Reading a protein interface one edit at a time: a 63-residue minibinder

The target is Pyruvate carboxyltransferase domain-containing protein, from Verrucomicrobiota.

Target sequence: MSLRRLPRGKKIGFHAHNNLQLAFAKTVQAEECGADFLDSTLGGLGRGAGNCNTELLLGYLGRDIAPAMRCVQREIEPMRQKLGWGFAQSYMIAGFLNQHPRAAMAYQEKTPDADILEFYEASKAAKDAEITARGRTAEPAIAR

Starting binder sequence: MTIEELAEATAGDPDVTVYVVNDDGDVEPVYAVYPDDDDDDDDDGALRVRIRRDDGEIRFVRV

Every structure here, and every effect of an edit, is inferred by a structure prediction model; nothing is measured.

Trial 1. The starting design is the first reference, and an edit is carried forward only if it improves on the reference. What happens if binder L6 becomes isoleucine, L6I? L6 sits on the first helix, where it lies against target F14, Q29, A30 and C33. The edited design is predicted to bind far worse, and the reference stays as it is. The model no longer places the binder with confidence, so no new contacts can be read. Leucine and isoleucine are equally large and greasy but branch differently, so the likely issue is shape: this spot seems to suit leucine's form.

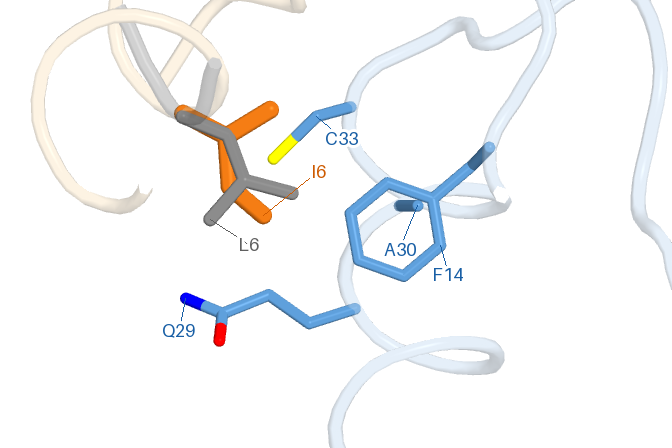
Close-up of L6I, with the old side chain gray, the new one orange and target F14, Q29, A30 and C33 blue. The close-ups each come from a single predicted structure, whose polar contacts are dashed; a bond that most other predictions lack is treated as absent in the text.

Trial 2. Can two acidic loop residues be replaced together, as D15S/D39M? Binder D15 pairs backbone to backbone with target H17, touches H17 and N19, and hydrogen-bonds to N19 through its side chain. Binder D39 forms a salt bridge with target R102, rests on H100, and makes a backbone hydrogen bond to R47. The pair ranks far lower than the reference, which is kept. S15 retains the backbone pairing and reaches target K26, but its hydrogen bonds to N19 are gone; M39 has no steady contact at all. Methionine cannot replace an acid's charge beside R102, which may be part of the loss, though the two edits are not separated.

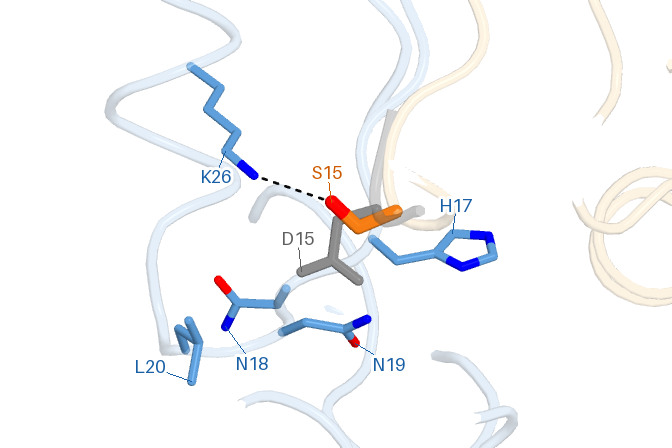
Close-up of D15S, with target H17, N18, N19, L20 and K26.

Trial 3. How much depends on the charge at binder position 53? The edits are E4D/R53E. E4, on the first helix, touches target L6. R53, in a loop near the end of the chain, forms a salt bridge and a hydrogen bond with target E31, packs against G34 and D36, and pairs with D36 through its backbone. The prediction shows no real change, so neither edit is carried forward. D4 still touches L6, while E53 loses every steady contact. On charge alone, an acid near E31 and D36 looks unfavorable, and the contacts do not explain why the pair costs so little.

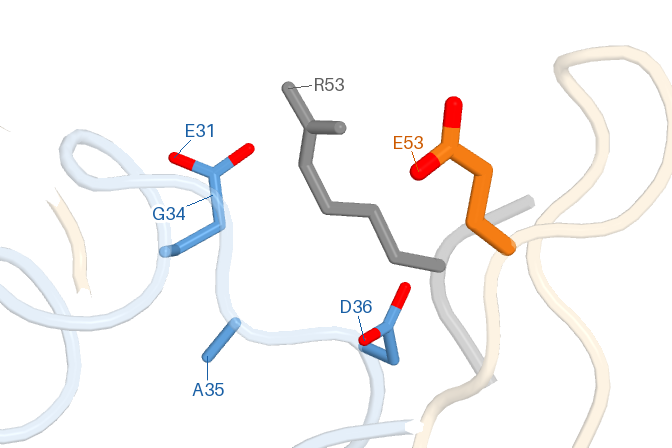
Close-up of R53E, with target E31, G34, A35 and D36.

Trial 4. What does a shorter, uncharged side chain do in the third strand, in the edit R48N? Binder R48 lies against target T41. The new design comes out level with the reference, and R48 stays. N48 makes only glancing contact with target S40 and T41, while binder I51 picks up a contact with L61. The arginine's reach appears to contribute little here, since losing most of it changes so little.

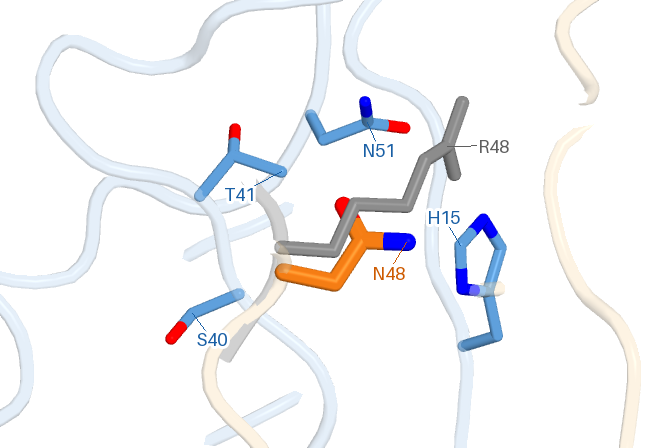
Close-up of R48N, with target H15, S40, T41 and N51.

Trial 5. Would a large aromatic ring help where the first helix carries only a small residue? The edit is A7F, and A7 has no more than a light touch on target L6. It is predicted to diminish binding by a large margin, so the alanine remains. F7 does gain contact with target R4 and L6, yet other contacts slip: binder I3 leaves A30, Y31 leaves L6, and Y34 loses its hydrogen bond to the backbone of H100. A likely reading is that the ring is too bulky for this spot and disturbs its neighbors.

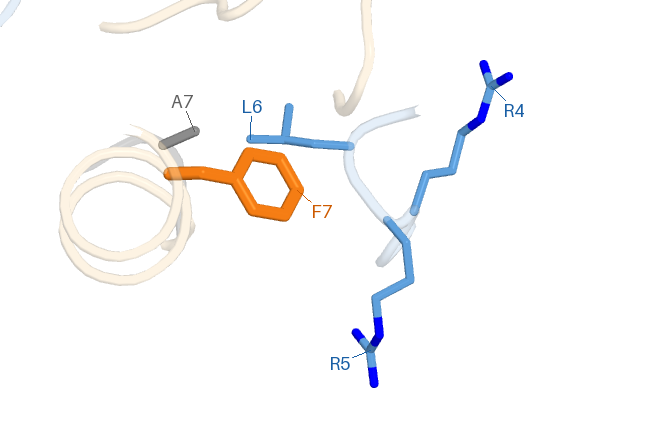
Close-up of A7F, with target R4, R5 and L6.

Trial 6. Does a residue matter if it never steadily touches the target? V27D tests this in the second strand, where binder V27 has no steady target contact. The edited design is expected to have reduced affinity, and the reference is unchanged. D27 makes no steady contact either, so direct contact cannot explain the result. Elsewhere, I3 loses target A30, V20 loses P7 and Y31 loses L6. Perhaps swapping a greasy side chain for a charged one unsettles the binder itself.

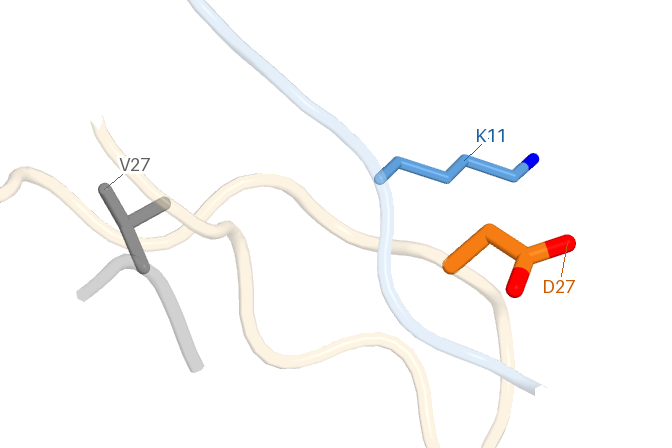
Close-up of V27D, with the old binder laid onto the new pose and target K11 shown.

Trial 7. Can the binder give up two charged side chains at once? The edits are D23H/R50F. D23, in a loop, forms a salt bridge with target K10. R50, in the third strand, packs on target F37 and forms a salt bridge with D39. The pair comes out behind in the prediction, so both original residues stay. H23 has no steady contact, and F50 keeps F37 but not the charge pairing with D39. Binder Y34 also lets go of H100, and A46 of L45. Losing two salt bridges is a plausible cause, with no way to tell which matters more.

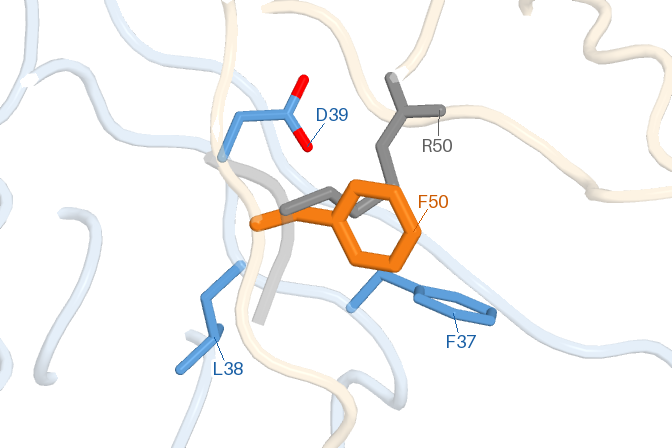
Close-up of R50F, with target F37, L38 and D39.

Trial 8. What if a positive charge moves into one part of the binder and leaves another? The edits are P14R/R52N. P14, in the loop before the first strand, touches target N98. R52, in the third strand, packs on F37 but sits close to K11, which carries the same charge. The pair ranks higher, and this design becomes the new reference. R14 packs on N98 and Q99, makes a backbone hydrogen bond to N98, and forms a salt bridge with target E130, despite having R134 nearby. N52 only grazes D36, and binder Y34 loses H100. The new attraction to E130 and the relief of repulsion at K11 could both help; the trial does not divide the credit.

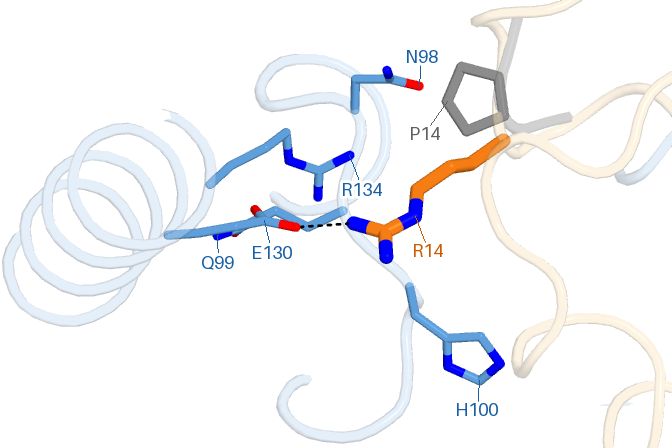
Close-up of P14R, with target N98, Q99, H100, E130 and R134.

Trial 9. Is more contact surface better at the edge of the first strand? The edits are D15W/T17L. D15 still has its backbone pairing with target H17 and its side-chain hydrogen bonds to N19; T17 pairs with H15 through its backbone. The double edit is predicted to bind far worse, and the reference holds. W15 keeps the pairing and spreads over target A94, G95, Q99 and P101 as well as H17 and N19, but its hydrogen bonds to N19 vanish, and neighboring R14 loses its salt bridge with E130. L17 keeps its backbone bond. The added bulk may come at the expense of these polar contacts, though the edits cannot be judged separately.

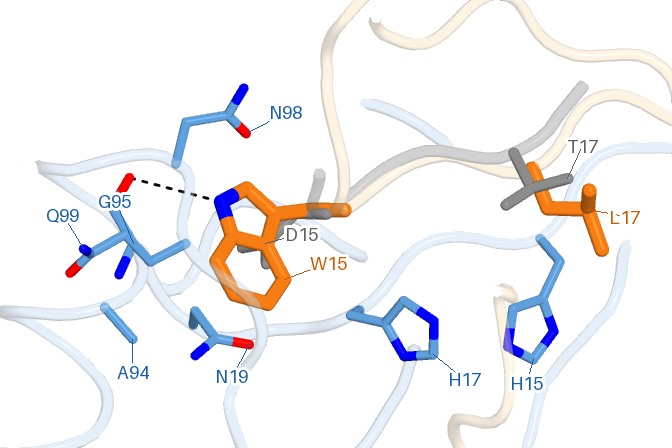
Close-up of D15W and T17L, with target H15, H17, N19, A94, G95, N98 and Q99.

Trial 10. How much of this loop's role rests on charge rather than size? R14Q/D15N removes both charges while keeping the side chains polar. In the reference, R14 contacts target N98 and Q99 and pairs with E130, and D15 bonds to H17 and N19 as before. The result ranks far lower, and both charged residues stay. Q14 still makes its backbone hydrogen bond to N98 and still touches N98 and Q99, but the salt bridge with E130 is gone. N15 keeps the H17 pairing and a hydrogen bond to N19's side chain, though not the one to its backbone. Lost charge is the likeliest common thread, with the shares unknown.

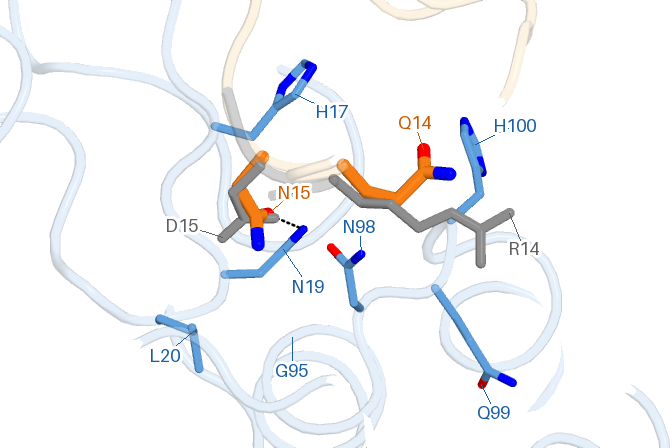
Close-up of D15N and R14Q, with target H17, N19, L20, G95, N98, Q99 and H100.

Trial 11. Can an aromatic side chain be added in the loop while one is removed from the strand? The edits are G12Y/Y19T. G12 makes a backbone hydrogen bond to target N98. Y19, in the first strand, pairs with G13 through its backbone, lies over G13, F14 and D39, and hydrogen-bonds to D39. The double edit is expected to reduce affinity, and neither change is kept. Y12 keeps the bond to N98 and adds target P140. T19 keeps the backbone pairing but no longer covers F14 or D39. Threonine has no ring to cover that surface, a probable part of the loss, though G12Y may share in it.

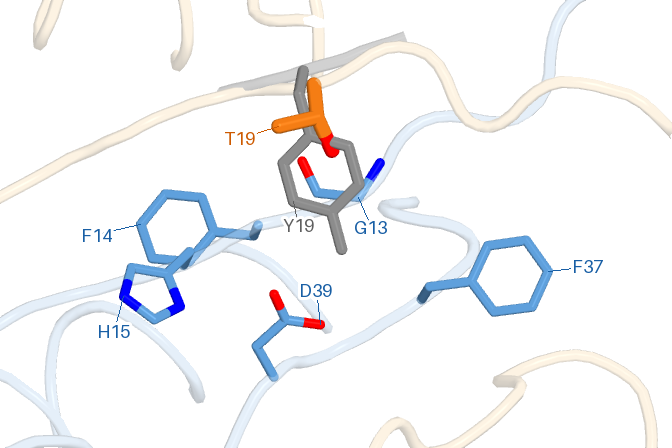
Close-up of Y19T, with target G13, F14, H15, F37 and D39.

Trial 12. What happens when both edits fall on greasy contacts near the edge of the interface? The edits are M1F/Y31L. Binder M1 packs on target C33, and binder Y31, in a loop, rests on the target's own M1. The design is predicted to bind far worse, so the reference is retained. F1 still touches C33, but L31 has no steady target contact. Leucine is smaller than tyrosine and lacks its ring, which may be why that contact disappears. Binder A46 and R48 gain touches on L45 and H15, and these evidently do not compensate.

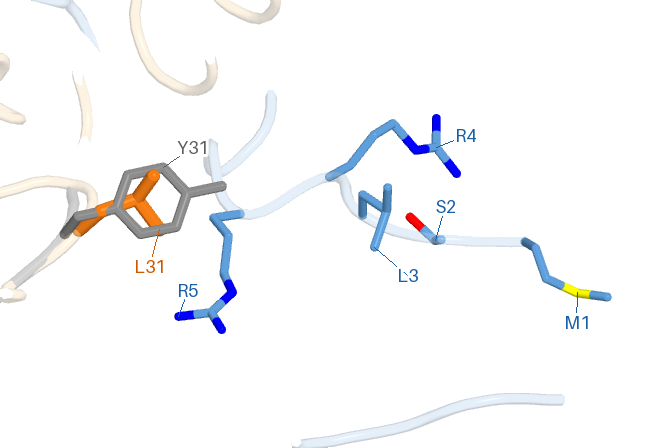
Close-up of Y31L, with target M1, S2, L3, R4 and R5.

Trial 13. Does the first strand accept a longer greasy side chain, in the edit V21M? Binder V21 pairs with target K11 through its backbone and packs on F37. The outcome is a tie, and the valine stays. M21 keeps both interactions, while binder Y19 gains F37 and V20 gains I12. Since both side chains are hydrophobic and the backbone pairing survives, it is reasonable that little changes.

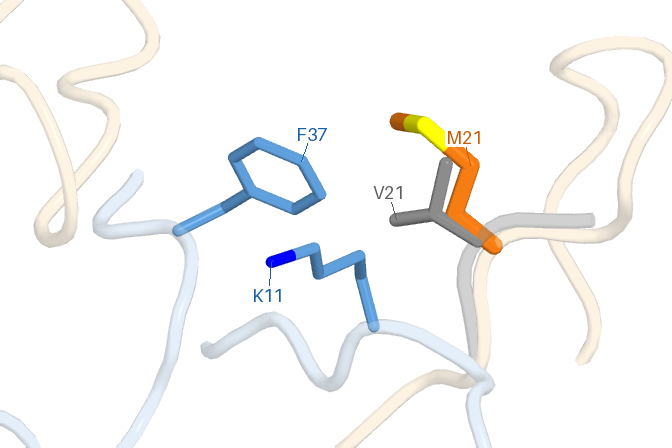
Close-up of V21M, with target K11 and F37.

Trial 14. What does M1F do by itself, with Y31 left in place? As before, binder M1 packs on target C33. The single edit ranks lower than the reference, and the methionine remains. F1 still packs on C33, and binder D43 even gains a salt bridge with R47, so the contacts do not account for the loss. A rigid ring in place of a flexible chain may simply fit less well. The drop is smaller than when Y31L came along too, which hints that Y31 also matters.

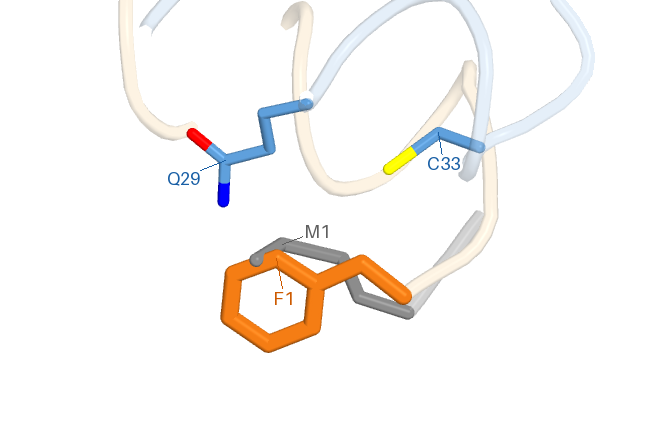
Close-up of M1F, with target Q29 and C33.

Trial 15. What if position 14 goes back to proline while a residue off the interface changes as well? The edits are R14P/R62F. R14 has its salt bridge with target E130 and its contacts with N98 and Q99; R62, in a loop, has no steady contact. The pair is predicted to diminish binding, and R14 stays. P14 touches only N98, and the backbone hydrogen bond from binder G12 to N98 also goes. F62 still touches nothing steadily, while binder D39 gains a salt bridge with R102. Losing the charge that faces E130 is a natural explanation, though R62F cannot be ruled out.

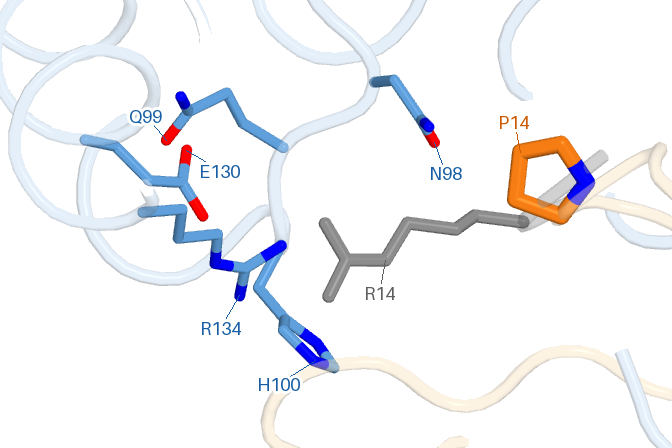
Close-up of R14P, with target N98, Q99, H100, E130 and R134.

Trial 16. Will one positive side chain do the work of another in the third strand? The edit is R48K. In the current reference, R48 forms a salt bridge with target D39. The prediction puts the two designs level, and the arginine stays. K48 grazes H15, D39, S40 and T41 without a firm hold on any, while binder A46 gains L45. Lysine keeps the positive charge, which may be why the swap is so mild.

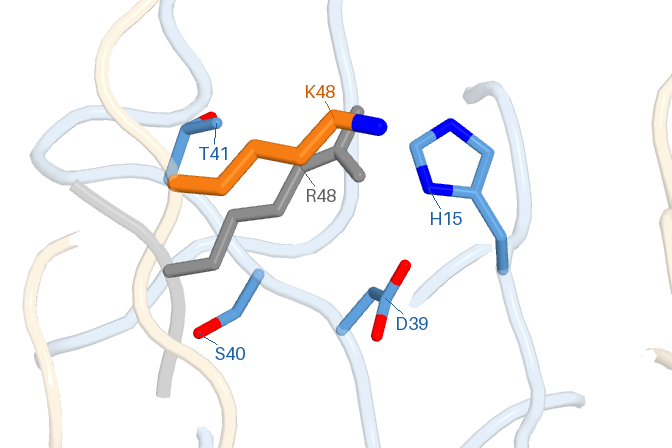
Close-up of R48K, with target H15, D39, S40 and T41.

Trial 17. And if the same residue becomes small, uncharged and branched, in the edit R48T? R48 still has its salt bridge with target D39 to lose. This design comes out ahead in the prediction and becomes the new reference. T48 packs against D39 without the charge pairing. Binder A46 gains L45, and R53 trades G34 and A35 for L38. Threonine's branching close to the backbone favors strands, an advantage that neither asparagine nor lysine shares, so a better-suited strand is one plausible reason.

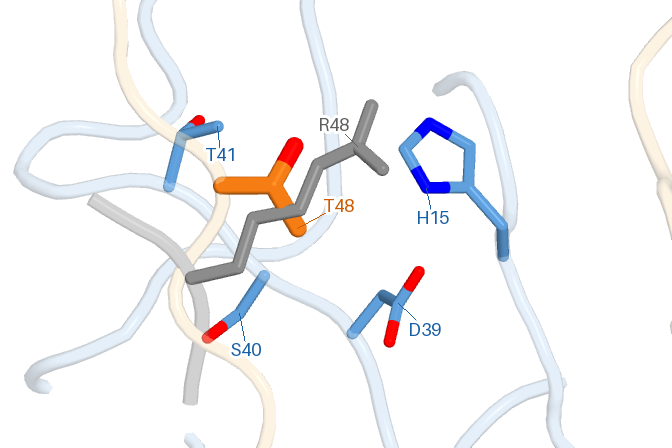
Close-up of R48T, with target H15, D39, S40 and T41.

Trial 18. Can the helix and the first strand both become greasier, as E4L/V21M? Binder E4 now touches target I12, while V21 pairs with K11 through its backbone and packs on K11 and F37. The outcome is no different from the reference, and neither edit is kept. L4 touches both L6 and I12; M21 holds the backbone pairing and F37 but drops its packing on K11. Leucine suits greasy neighbors, yet the extra contact brings no predicted gain.

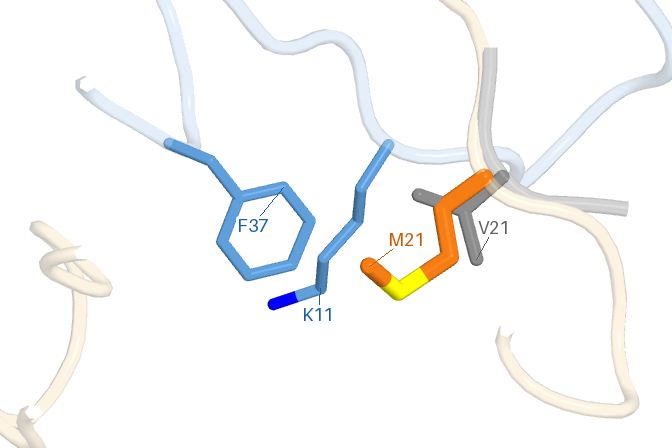
Close-up of V21M, with target K11 and F37.

Trial 19. Does Y19 need its hydroxyl group? Y19F/V21M removes it. Binder Y19 packs on target G13, F14 and D39 and hydrogen-bonds to D39, and V21 makes the contacts just described. The pair performs on a par with the reference, which remains unchanged. F19 loses the hydrogen bond but still covers G13, F14 and D39, and adds F37. M21 again keeps K11's backbone and F37. The retained ring may be what counts at position 19, with the hydroxyl adding little.

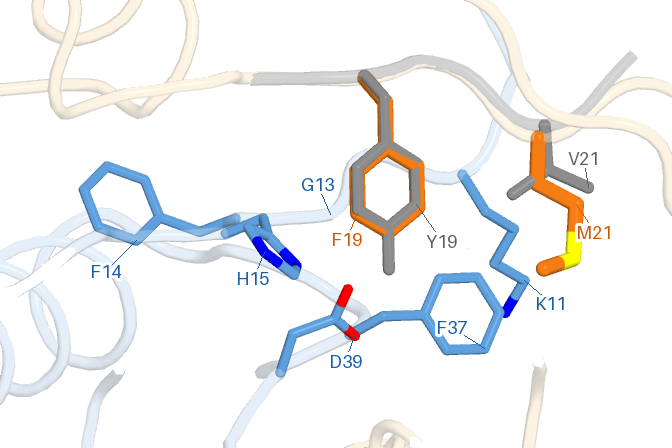
Close-up of Y19F and V21M, with target K11, G13, F14, H15, F37 and D39.

The best design overall is therefore the one from trial 17, which carries P14R, R52N and R48T and is predicted to bind far better than the starting design.

Final binder sequence: MTIEELAEATAGDRDVTVYVVNDDGDVEPVYAVYPDDDDDDDDDGALTVRINRDDGEIRFVRV

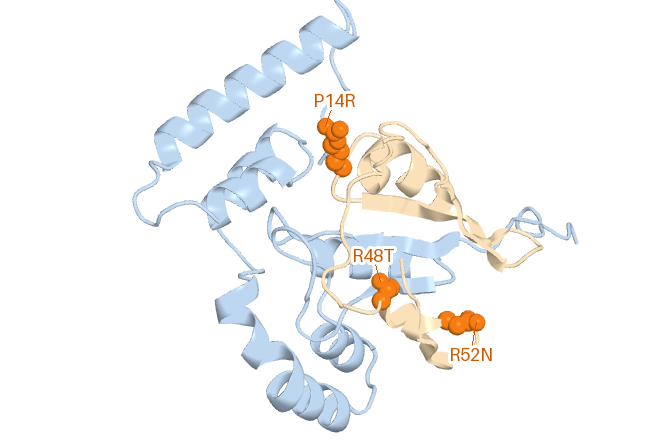
The whole final complex, with the target pale blue, the binder pale orange and the side chains that differ from the start as orange spheres.

What does this target want from a binder? The predictions favor a greasy first helix, with leucine at position 6 against target F14, Q29, A30 and C33, and a small residue at position 7. Methionine at position 1 is preferred to phenylalanine. The first strand runs along the target's own strand, pairing with K11, G13, H15 and H17 through its backbone; there, position 19 appears to want an aromatic ring, while position 21 accepts valine or methionine.

In the loop before that strand, the predictions favor arginine at position 14, facing E130, and aspartate at position 15, bonded to N19. Every replacement of either one ranks lower, but always alongside a second edit, so the size of each contribution is uncertain. In the third strand, threonine is the best choice seen at position 48, and R50 probably earns its place beside D39. Positions 4 and 53 look forgiving, though they are tested only in pairs.

What is best avoided is bulk at position 7, a charge at position 27, and the loss of charges that face an opposite charge on the target. More contact is not in itself a better interface: the phenylalanine at position 7 and the tryptophan at position 15 both touch more of the target, and both designs are predicted to bind far worse.